Side-chain edits to a minibinder against a Spirochaetota response regulator

The starting design is a helical minibinder of 94 residues, set against a two-component system response regulator from Spirochaetota, or possibly one domain of it. All structures and binding outcomes here are computed predictions, not laboratory measurements.

Target sequence: MNILIVDDKKELCDILEDFLNELNFYKIDKVYNGLEALKKIEEKKYDLMISDIKMPIMDGIELVKNIKKLNISLHIILISGQSDLIESLQNRNLGKYDFLIKPIDTKKLTEILKSIWVF

Starting design: DNKLLLRMLKRALKRLAGSDAEMVLEKVKVLHKKYPDVSANTILMIAVFSLKQKVVNAEMVKRYLEIFGVDEKDAKEMGKEIYEVVKIVKKHRQ

Folding the sequences together gives this model.
């Protein structure tokens, strides 16, 4: 499984990568804004993207809209803070979009990963 | 299995902490009870990540918790408590 982590906080990307390594996921790329993520997705096939909603340059909502235009198979997990709750709830029924509300619960993240991948 | 994550984190903790692993797990349980909005698995993951760092202090652990969305006040208190056990493990290991 090829995974793309998208968050402007490098330490969050590093911690999430370490967590995924503990679950035996090692094919991980990290980028720090939505524009970089879009470029990566156009260059390489990913099975899963984990992206923050609040990011500079291109936020996670705009990123998802641009990915939809590419008509590719990609599972997406969006990380939202409390200020983003209403918007993320409105998008909850869009199929491939799962949401993690901060504080990030690694048990819930693992449950989502199990729903899309056999460990 | 929802318990898979816990088993894998406990194995990592045992590799990093040896005989101190139980002390770390007890701290995780105490912190989850005191801060129930932060899951025990998340607290354990932060502790494991902290143990892997060559250099770590309480402010860094606070920042890891804040990055995961723990509010600043809780992250400060939790960060100090997590660092206390991390420091003991690192001292015993080397």
């Amino acid at each position: 499984m090829n995974i793309l982590i998208v968050d402007d906080k490098k330490e969050l990307c590093d911690i999430l990568e370490d967590f995924l390594n503990e679950l035996n996921f090692y094919k991980i790329d990290k980028v720090y804004n939505g524009l970089e993520a879009l470029k990566k997705i156009e260059e390489k096939k990913y099975d899963l993207m984990i992206s923050d909603i609040k990011m500079p340059i291109m936020d996670g909502i705009e990123l998802v809209k641009n990915i939809k235009k590419l008509n590719i198979s990609l599972h997406i997990i969006l990380i939202s803070g409390q200020s983003d709750l209403i918007e993320s709830l409105q998008n909850r029924n869009l199929g491939k979009y799962d949401f993690l509300i901060k504080p990030i619960d690694t048990k819930k993240l693992t449950e989502i990963l199990k729903s899309i991948w056999v460990f | 299995d929802n318990k898979l994550l816990l088993r894998m984190l406990k194995r990592a903790l045992k590799r990093l902490a040896g005989s101190d692993a139980e002390m770390v797990l007890e701290k995780v349980k105490v912190l989850h009870k005191k801060y129930p909005d932060v899951s025990a698995n998340t607290i354990l993951m932060i502790a494991v990540f902290s143990l892997k760092q060559k250099v770590v202090n309480a402010e860094m652990v606070k920042r890891y918790l804040e990055i995961f969305g723990v509010d600043e006040k809780d992250a400060k208190e939790m960060g100090k408590e997590i660092y206390e056990v991390v420091k003991i493990v690192k001292k015993h290991r080397q």

Helix 1 of the binder lays Leu4, Leu5 and Met8 on a target patch that includes Phe19, Leu23 and Phe119. Helix 3 sets Met45 and Phe49 against target Ile15, and helix 4 brings Tyr64, Ile67 and Phe68 to the surface around target Leu12 and Ile15. Binder Arg15, Lys52 and Arg63 form salt bridges along the target's acidic stripe of Glu11, Asp18 and Glu22, while binder Thr42 and Phe68 hydrogen-bond to the target backbone at Ile104. Each trial edits the best design so far.

Trial 1 is M8T, and the variant's affinity is predicted to rise above that of the starting design. In helix 1, Met8 rests on target Leu23. Threonine keeps that contact and adds target Glu22. A short side chain with both a methyl and a hydroxyl may suit this border between hydrophobic and charged surface. M8T is carried forward.

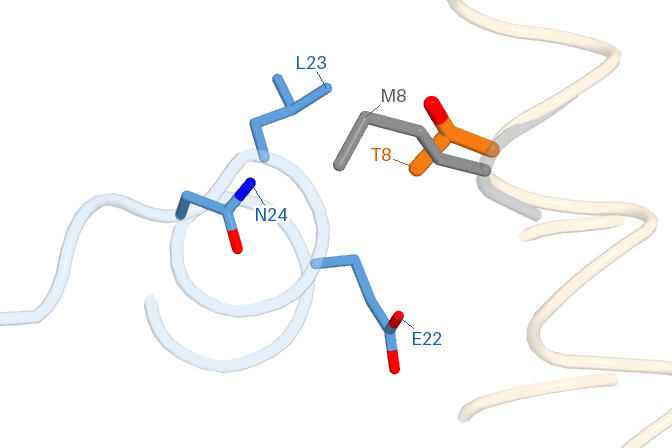
M8T beside target Glu22, Leu23 and Asn24, with the old side chain in gray, the new one in orange and target residues in blue. These views use one predicted model apiece and draw its polar contacts as dashes; the text follows the consensus of the predictions, so the two can differ.

Trial 2 is G69D, for which the computed affinity declines sharply. Binder Gly69 sits in the loop after helix 4 and only grazes target Lys102 and Pro103. With aspartate there, the binder cannot be placed reliably, so there are no new contacts to read. The loop may need glycine's small size or backbone freedom. Gly69 stays.

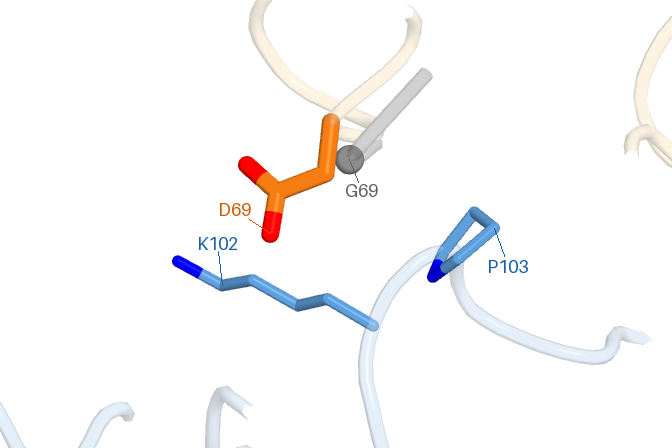
G69D with target Lys102 and Pro103.

Trial 3, F68V, is predicted to improve binding. In helix 4, Phe68 lies against target Leu12, Ile15 and Ile104. Valine packs only against Ile15 but preserves the backbone hydrogen bond to Ile104. Elsewhere, binder Leu9 gains contact with target Phe19, and binder Asp1 loses both a salt bridge to target Lys114 and a like-charge approach to target Glu111. Removing the ring may let the binder settle more comfortably. F68V is kept.

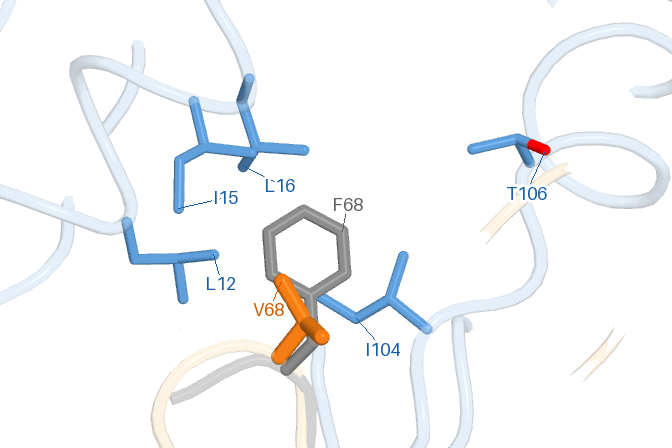
F68V among target Leu12, Ile15, Leu16 and Ile104.

Trial 4 is I67A, and its modelled affinity climbs above that of the best design so far. Ile67, in helix 4, touches target Lys9, Glu11 and Leu12. Alanine retains Glu11 and Leu12, and binder Tyr64 now also reaches target Glu11. Isoleucine branches right beside the backbone, and that shape may fit awkwardly here. I67A is carried forward.

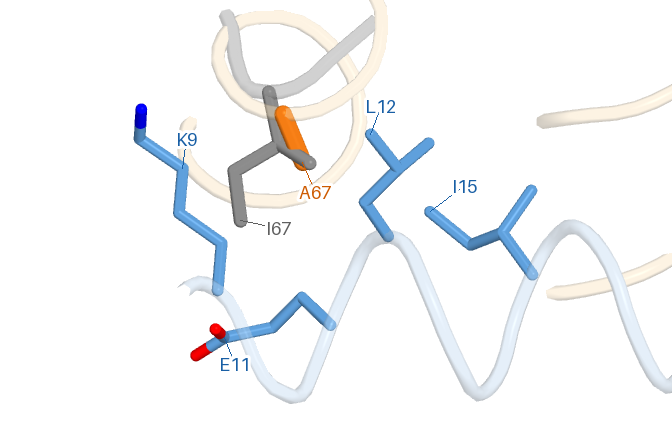
I67A with target Lys9, Glu11, Leu12 and Ile15.

Trial 5 is Y64R, for which predicted affinity falls steeply. The ring of Tyr64, in helix 4, spans target Glu11 and Ile15. Arginine keeps Ile15 and forms a salt bridge with target Asp18. Contacts also shift in helix 1, where binder Arg15 loses its salt bridge to target Glu22 and binder Leu9 leaves target Phe19. The new charge pair seems a poor exchange for the ring's packing. Tyr64 stays.

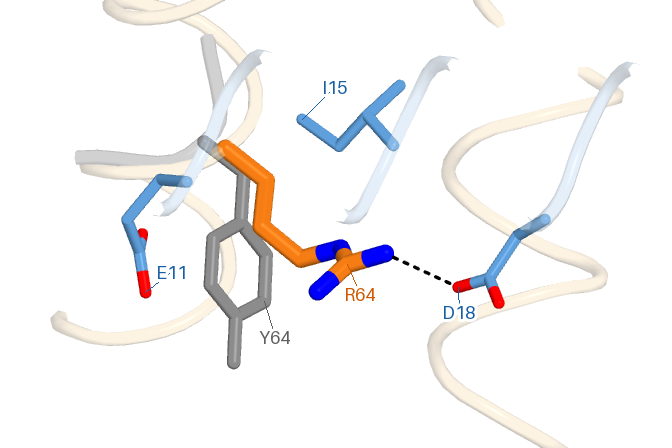
Y64R beside target Glu11, Ile15 and Asp18.

Trial 6, I46Q/Y64P/G69V, is expected to impair binding severely. Beforehand, binder Ile46 in helix 3 and Tyr64 in helix 4 both contact target Ile15, and binder Gly69 skims the target's loop. Afterwards, no dependable arrangement of the complex emerges. A polar group at a hydrophobic contact, a proline within a helix and a branched residue replacing glycine could each do harm, and this trial cannot separate them. None is kept.

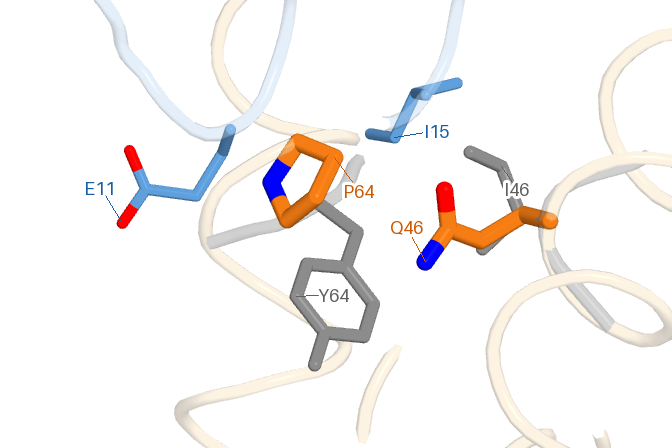
Y64P and I46Q near target Glu11 and Ile15, with the variant laid onto the earlier design's pose.

Trial 7 is G69Y, and its computed affinity sinks far below that of the best design so far. Where glycine makes only glancing contact, tyrosine lies against target Leu12, Lys102 and Ile104 and hydrogen-bonds to target Asp52. These added contacts do not explain the loss. Accommodating the side chain may cost the binder's loop more than they return. The edit is dropped.

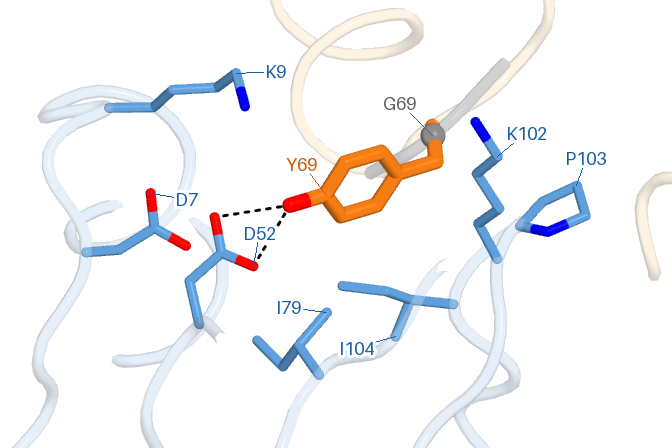
G69Y among target Asp52, Lys102, Pro103 and Ile104.

Trial 8 is F49L, for which modelled affinity declines heavily. Phe49, in helix 3, covers Asp14, Ile15 and Asp18 on the target's helix. Leucine keeps Ile15 and Asp18 but misses Asp14. Binder Ile46 also parts from target Ile15, binder Leu9 from target Phe19, and binder Arg63 from its salt bridge with target Glu11. The broad ring probably helps seat the binder along this helix. Phe49 stays.

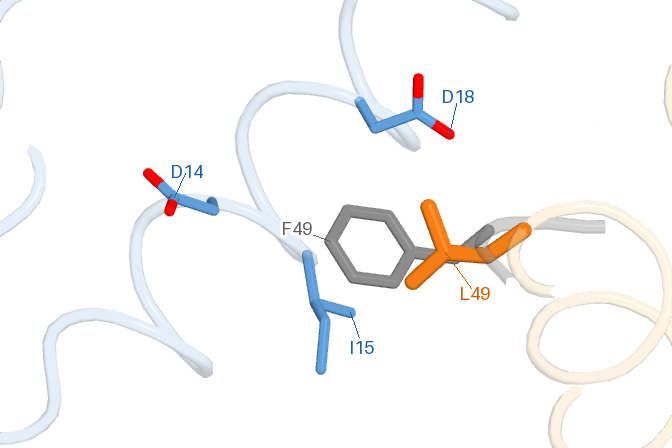
F49L against target Asp14, Ile15 and Asp18.

Trial 9, G69A, is predicted to weaken binding greatly. The added methyl turns a faint touch on target Lys102 into packing, while binder Tyr64 loses target Glu11. Charged, aromatic and now very small replacements all fare badly, which suggests that the loop needs a conformation, or a close approach, that glycine allows. Gly69 is retained.

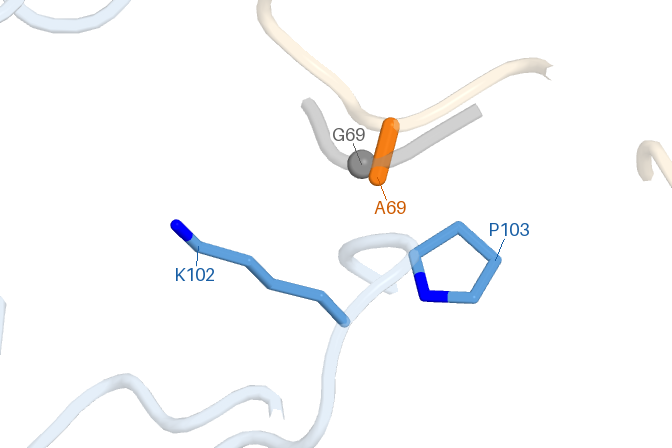
G69A beside target Lys102 and Pro103.

Trial 10 is N41H, and its predicted affinity stays level with that of the best design so far. Asn41, in helix 3, only brushes target Thr106, and histidine sits just as lightly on target Thr106 and Lys107. Binder Ser39 gains a hydrogen bond to target Asp105 without evident benefit. Neither side chain at position 41 seems to contribute much, and the edit is not kept.

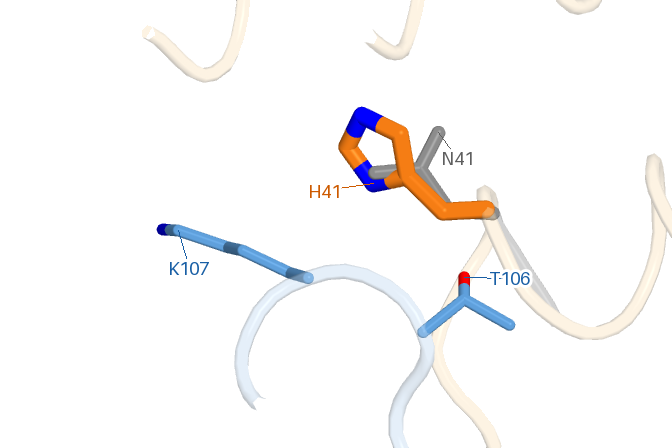
N41H near target Thr106 and Lys107.

Trial 11 is L9W, for which computed affinity holds steady. Leu9, in helix 1, leans on target Phe19. Tryptophan does the same and extends to target Glu22. There appears to be room for a large ring but little reward for it, so Leu9 stays.

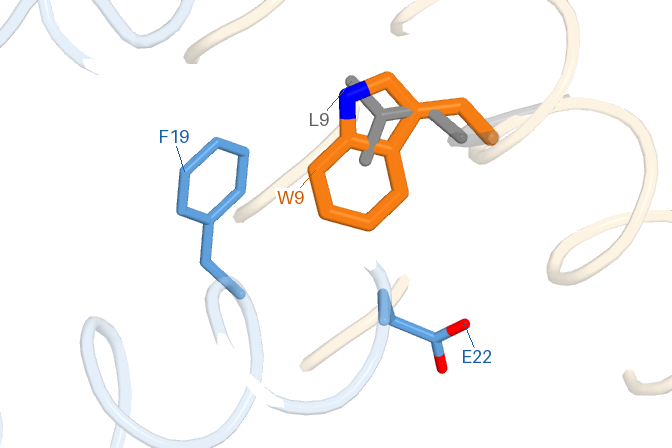
L9W with target Phe19 and Glu22.

Trial 12, D37Y, is expected to strengthen binding. Asp37, in the loop before helix 3, hardly reaches target Pro103, whereas tyrosine packs against it. Aromatic faces often pair well with proline rings, and that plausibly accounts for the gain. D37Y is carried forward.

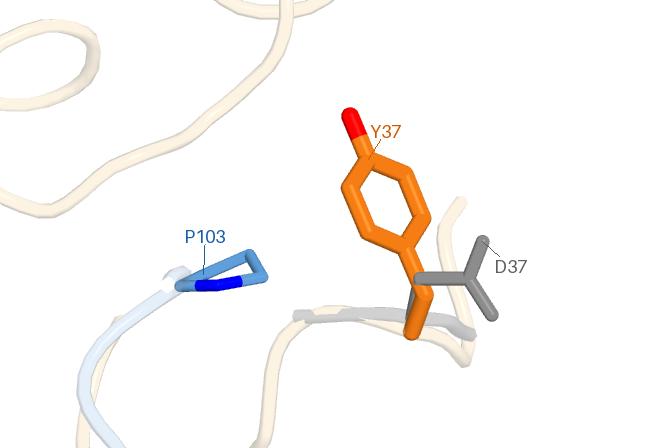
D37Y beside target Pro103.

Trial 13 is A67L, and its modelled affinity roughly matches that of the best design so far. Leucine keeps alanine's contacts with target Glu11 and Leu12 and adds target Lys9, while binder Val68 loses target Ile15. Leucine is as large as isoleucine, so bulk alone is unlikely to explain the result of trial 4. Ala67 stays.

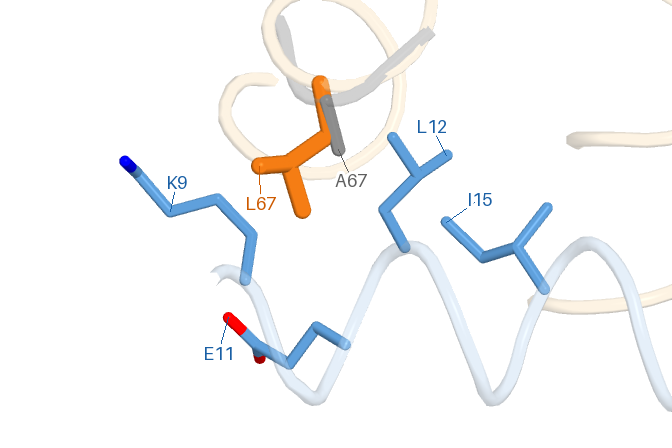
A67L among target Lys9, Glu11, Leu12 and Ile15.

Trial 14 is V70L, for which predicted affinity is essentially unchanged. Val70, in the loop after helix 4, just grazes target Pro103, and the longer leucine settles against it. The closer aliphatic contact apparently adds little from this position. The edit is set aside.

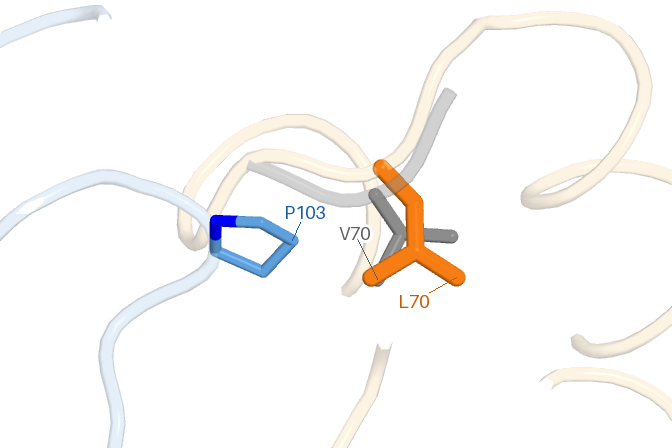
V70L with target Pro103.

Trial 15, A67P, is predicted to leave binding about where it is. Proline keeps target Leu12, exchanges target Glu11 for Lys9, and makes a backbone hydrogen bond to target Lys102. Binder Val68 again loses target Ile15. Proline usually disrupts helices, but it may cost less this close to the end of helix 4. Ala67 is retained.

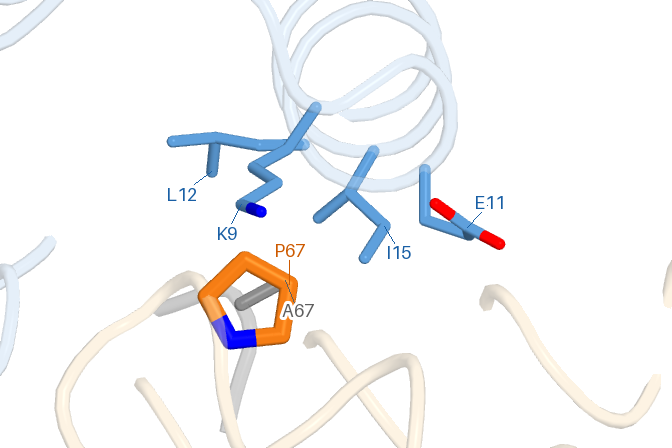
A67P beside target Lys9, Glu11, Leu12 and Ile15.

Trial 16 is D1G, and its computed affinity stays on a par with that of the best design so far. At the binder's N-terminus, Asp1 lies against target Lys114 and forms a salt bridge with it in the current model. Glycine leaves only a faint touch. A charge pair at a presumably mobile chain end may be worth little. Asp1 stays.

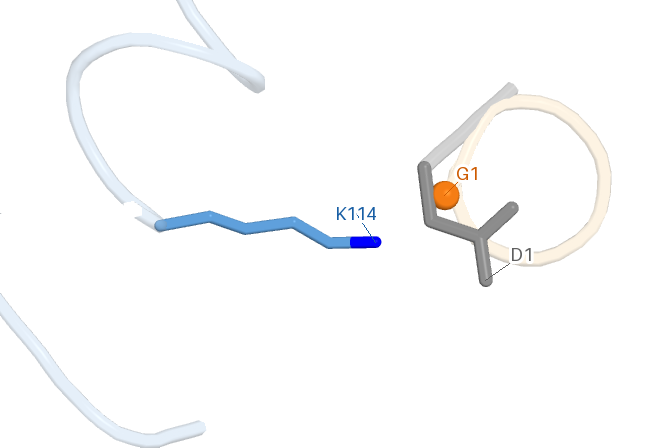
D1G near target Lys114.

Trial 17 is L5S/S39Y/R63Y, for which modelled affinity improves. In helix 1, Leu5 contacts target Phe19, Thr106 and Lys107. Serine gives up Phe19, keeps the others and hydrogen-bonds to Thr106, while binder Leu4 gains packing against target Leu23, Thr110 and Lys114. In the loop before helix 3, Ser39 only skims target Asp105 and Thr106, whereas tyrosine rests on Asp105. In helix 4, replacing Arg63 removes the salt bridge to target Glu11, and the tyrosine finds no lasting partner. Closer seating of helix 1 and the new ring contact are both plausible causes, but no single edit can take the credit. All three are carried forward.

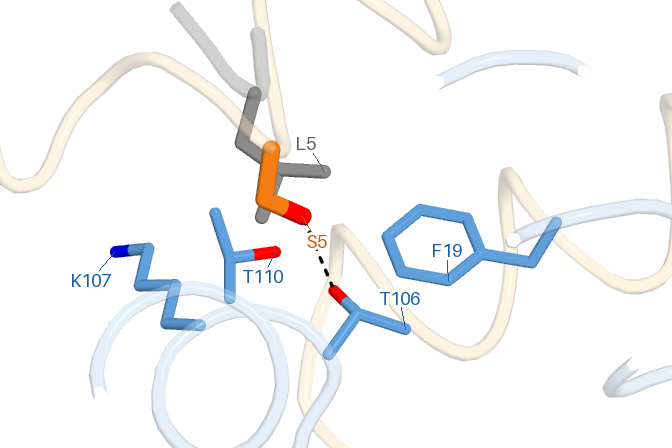
L5S among target Phe19, Thr106, Lys107 and Thr110.

Trial 18, I46V, is not expected to move binding appreciably. Binder Ile46 touches target Ile15, and the shorter valine makes no consistent contact with the target. Binder Met45, Phe49 and Tyr64 may cover that residue well enough without it. Ile46 stays.

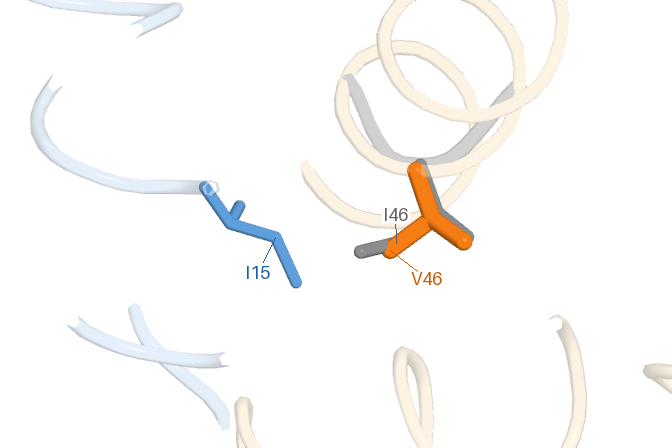
I46V beside target Ile15.

The best design overall comes from trial 17 and carries L5S/M8T/D37Y/S39Y/R63Y/I67A/F68V. It is predicted to bind far better than the starting design, and its interface is modelled with confidence.

Final design: DNKLSLRTLKRALKRLAGSDAEMVLEKVKVLHKKYPYVYANTILMIAVFSLKQKVVNAEMVKYYLEAVGVDEKDAKEMGKEIYEVVKIVKKHRQ

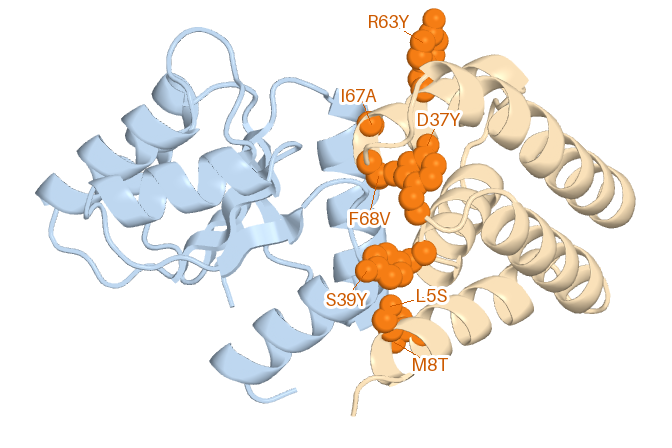
The whole final complex, with the target in pale blue, the binder in pale orange and side chains that differ from the start as orange spheres.

Against this target, the predictions favor a binder that covers the helix around target Ile15 with aromatic rings at positions 49 and 64, with Met45 alongside, and that keeps glycine at 69. They prefer valine to phenylalanine at 68, threonine to methionine at 8, and a tyrosine at 37 to meet target Pro103. Binder Ser5, Tyr39 and Tyr63 are supported only as a group. The favored design also retains hydrogen bonds from binder Thr42 and Val68 to the backbone of target Ile104, and salt bridges from binder Arg15 and Lys52 to the target's acidic stripe, though no trial isolates their value.

The predictions argue against any side chain at binder position 69, leucine at 49 and arginine at 64. At 67, alanine, leucine and proline fare about alike, and isoleucine less well. The substitutions tried at 1, 9, 41, 46 and 70 make little difference. An added contact or salt bridge does not by itself raise predicted affinity on this surface, where the fit of the central rings and the glycine loop appears to matter most.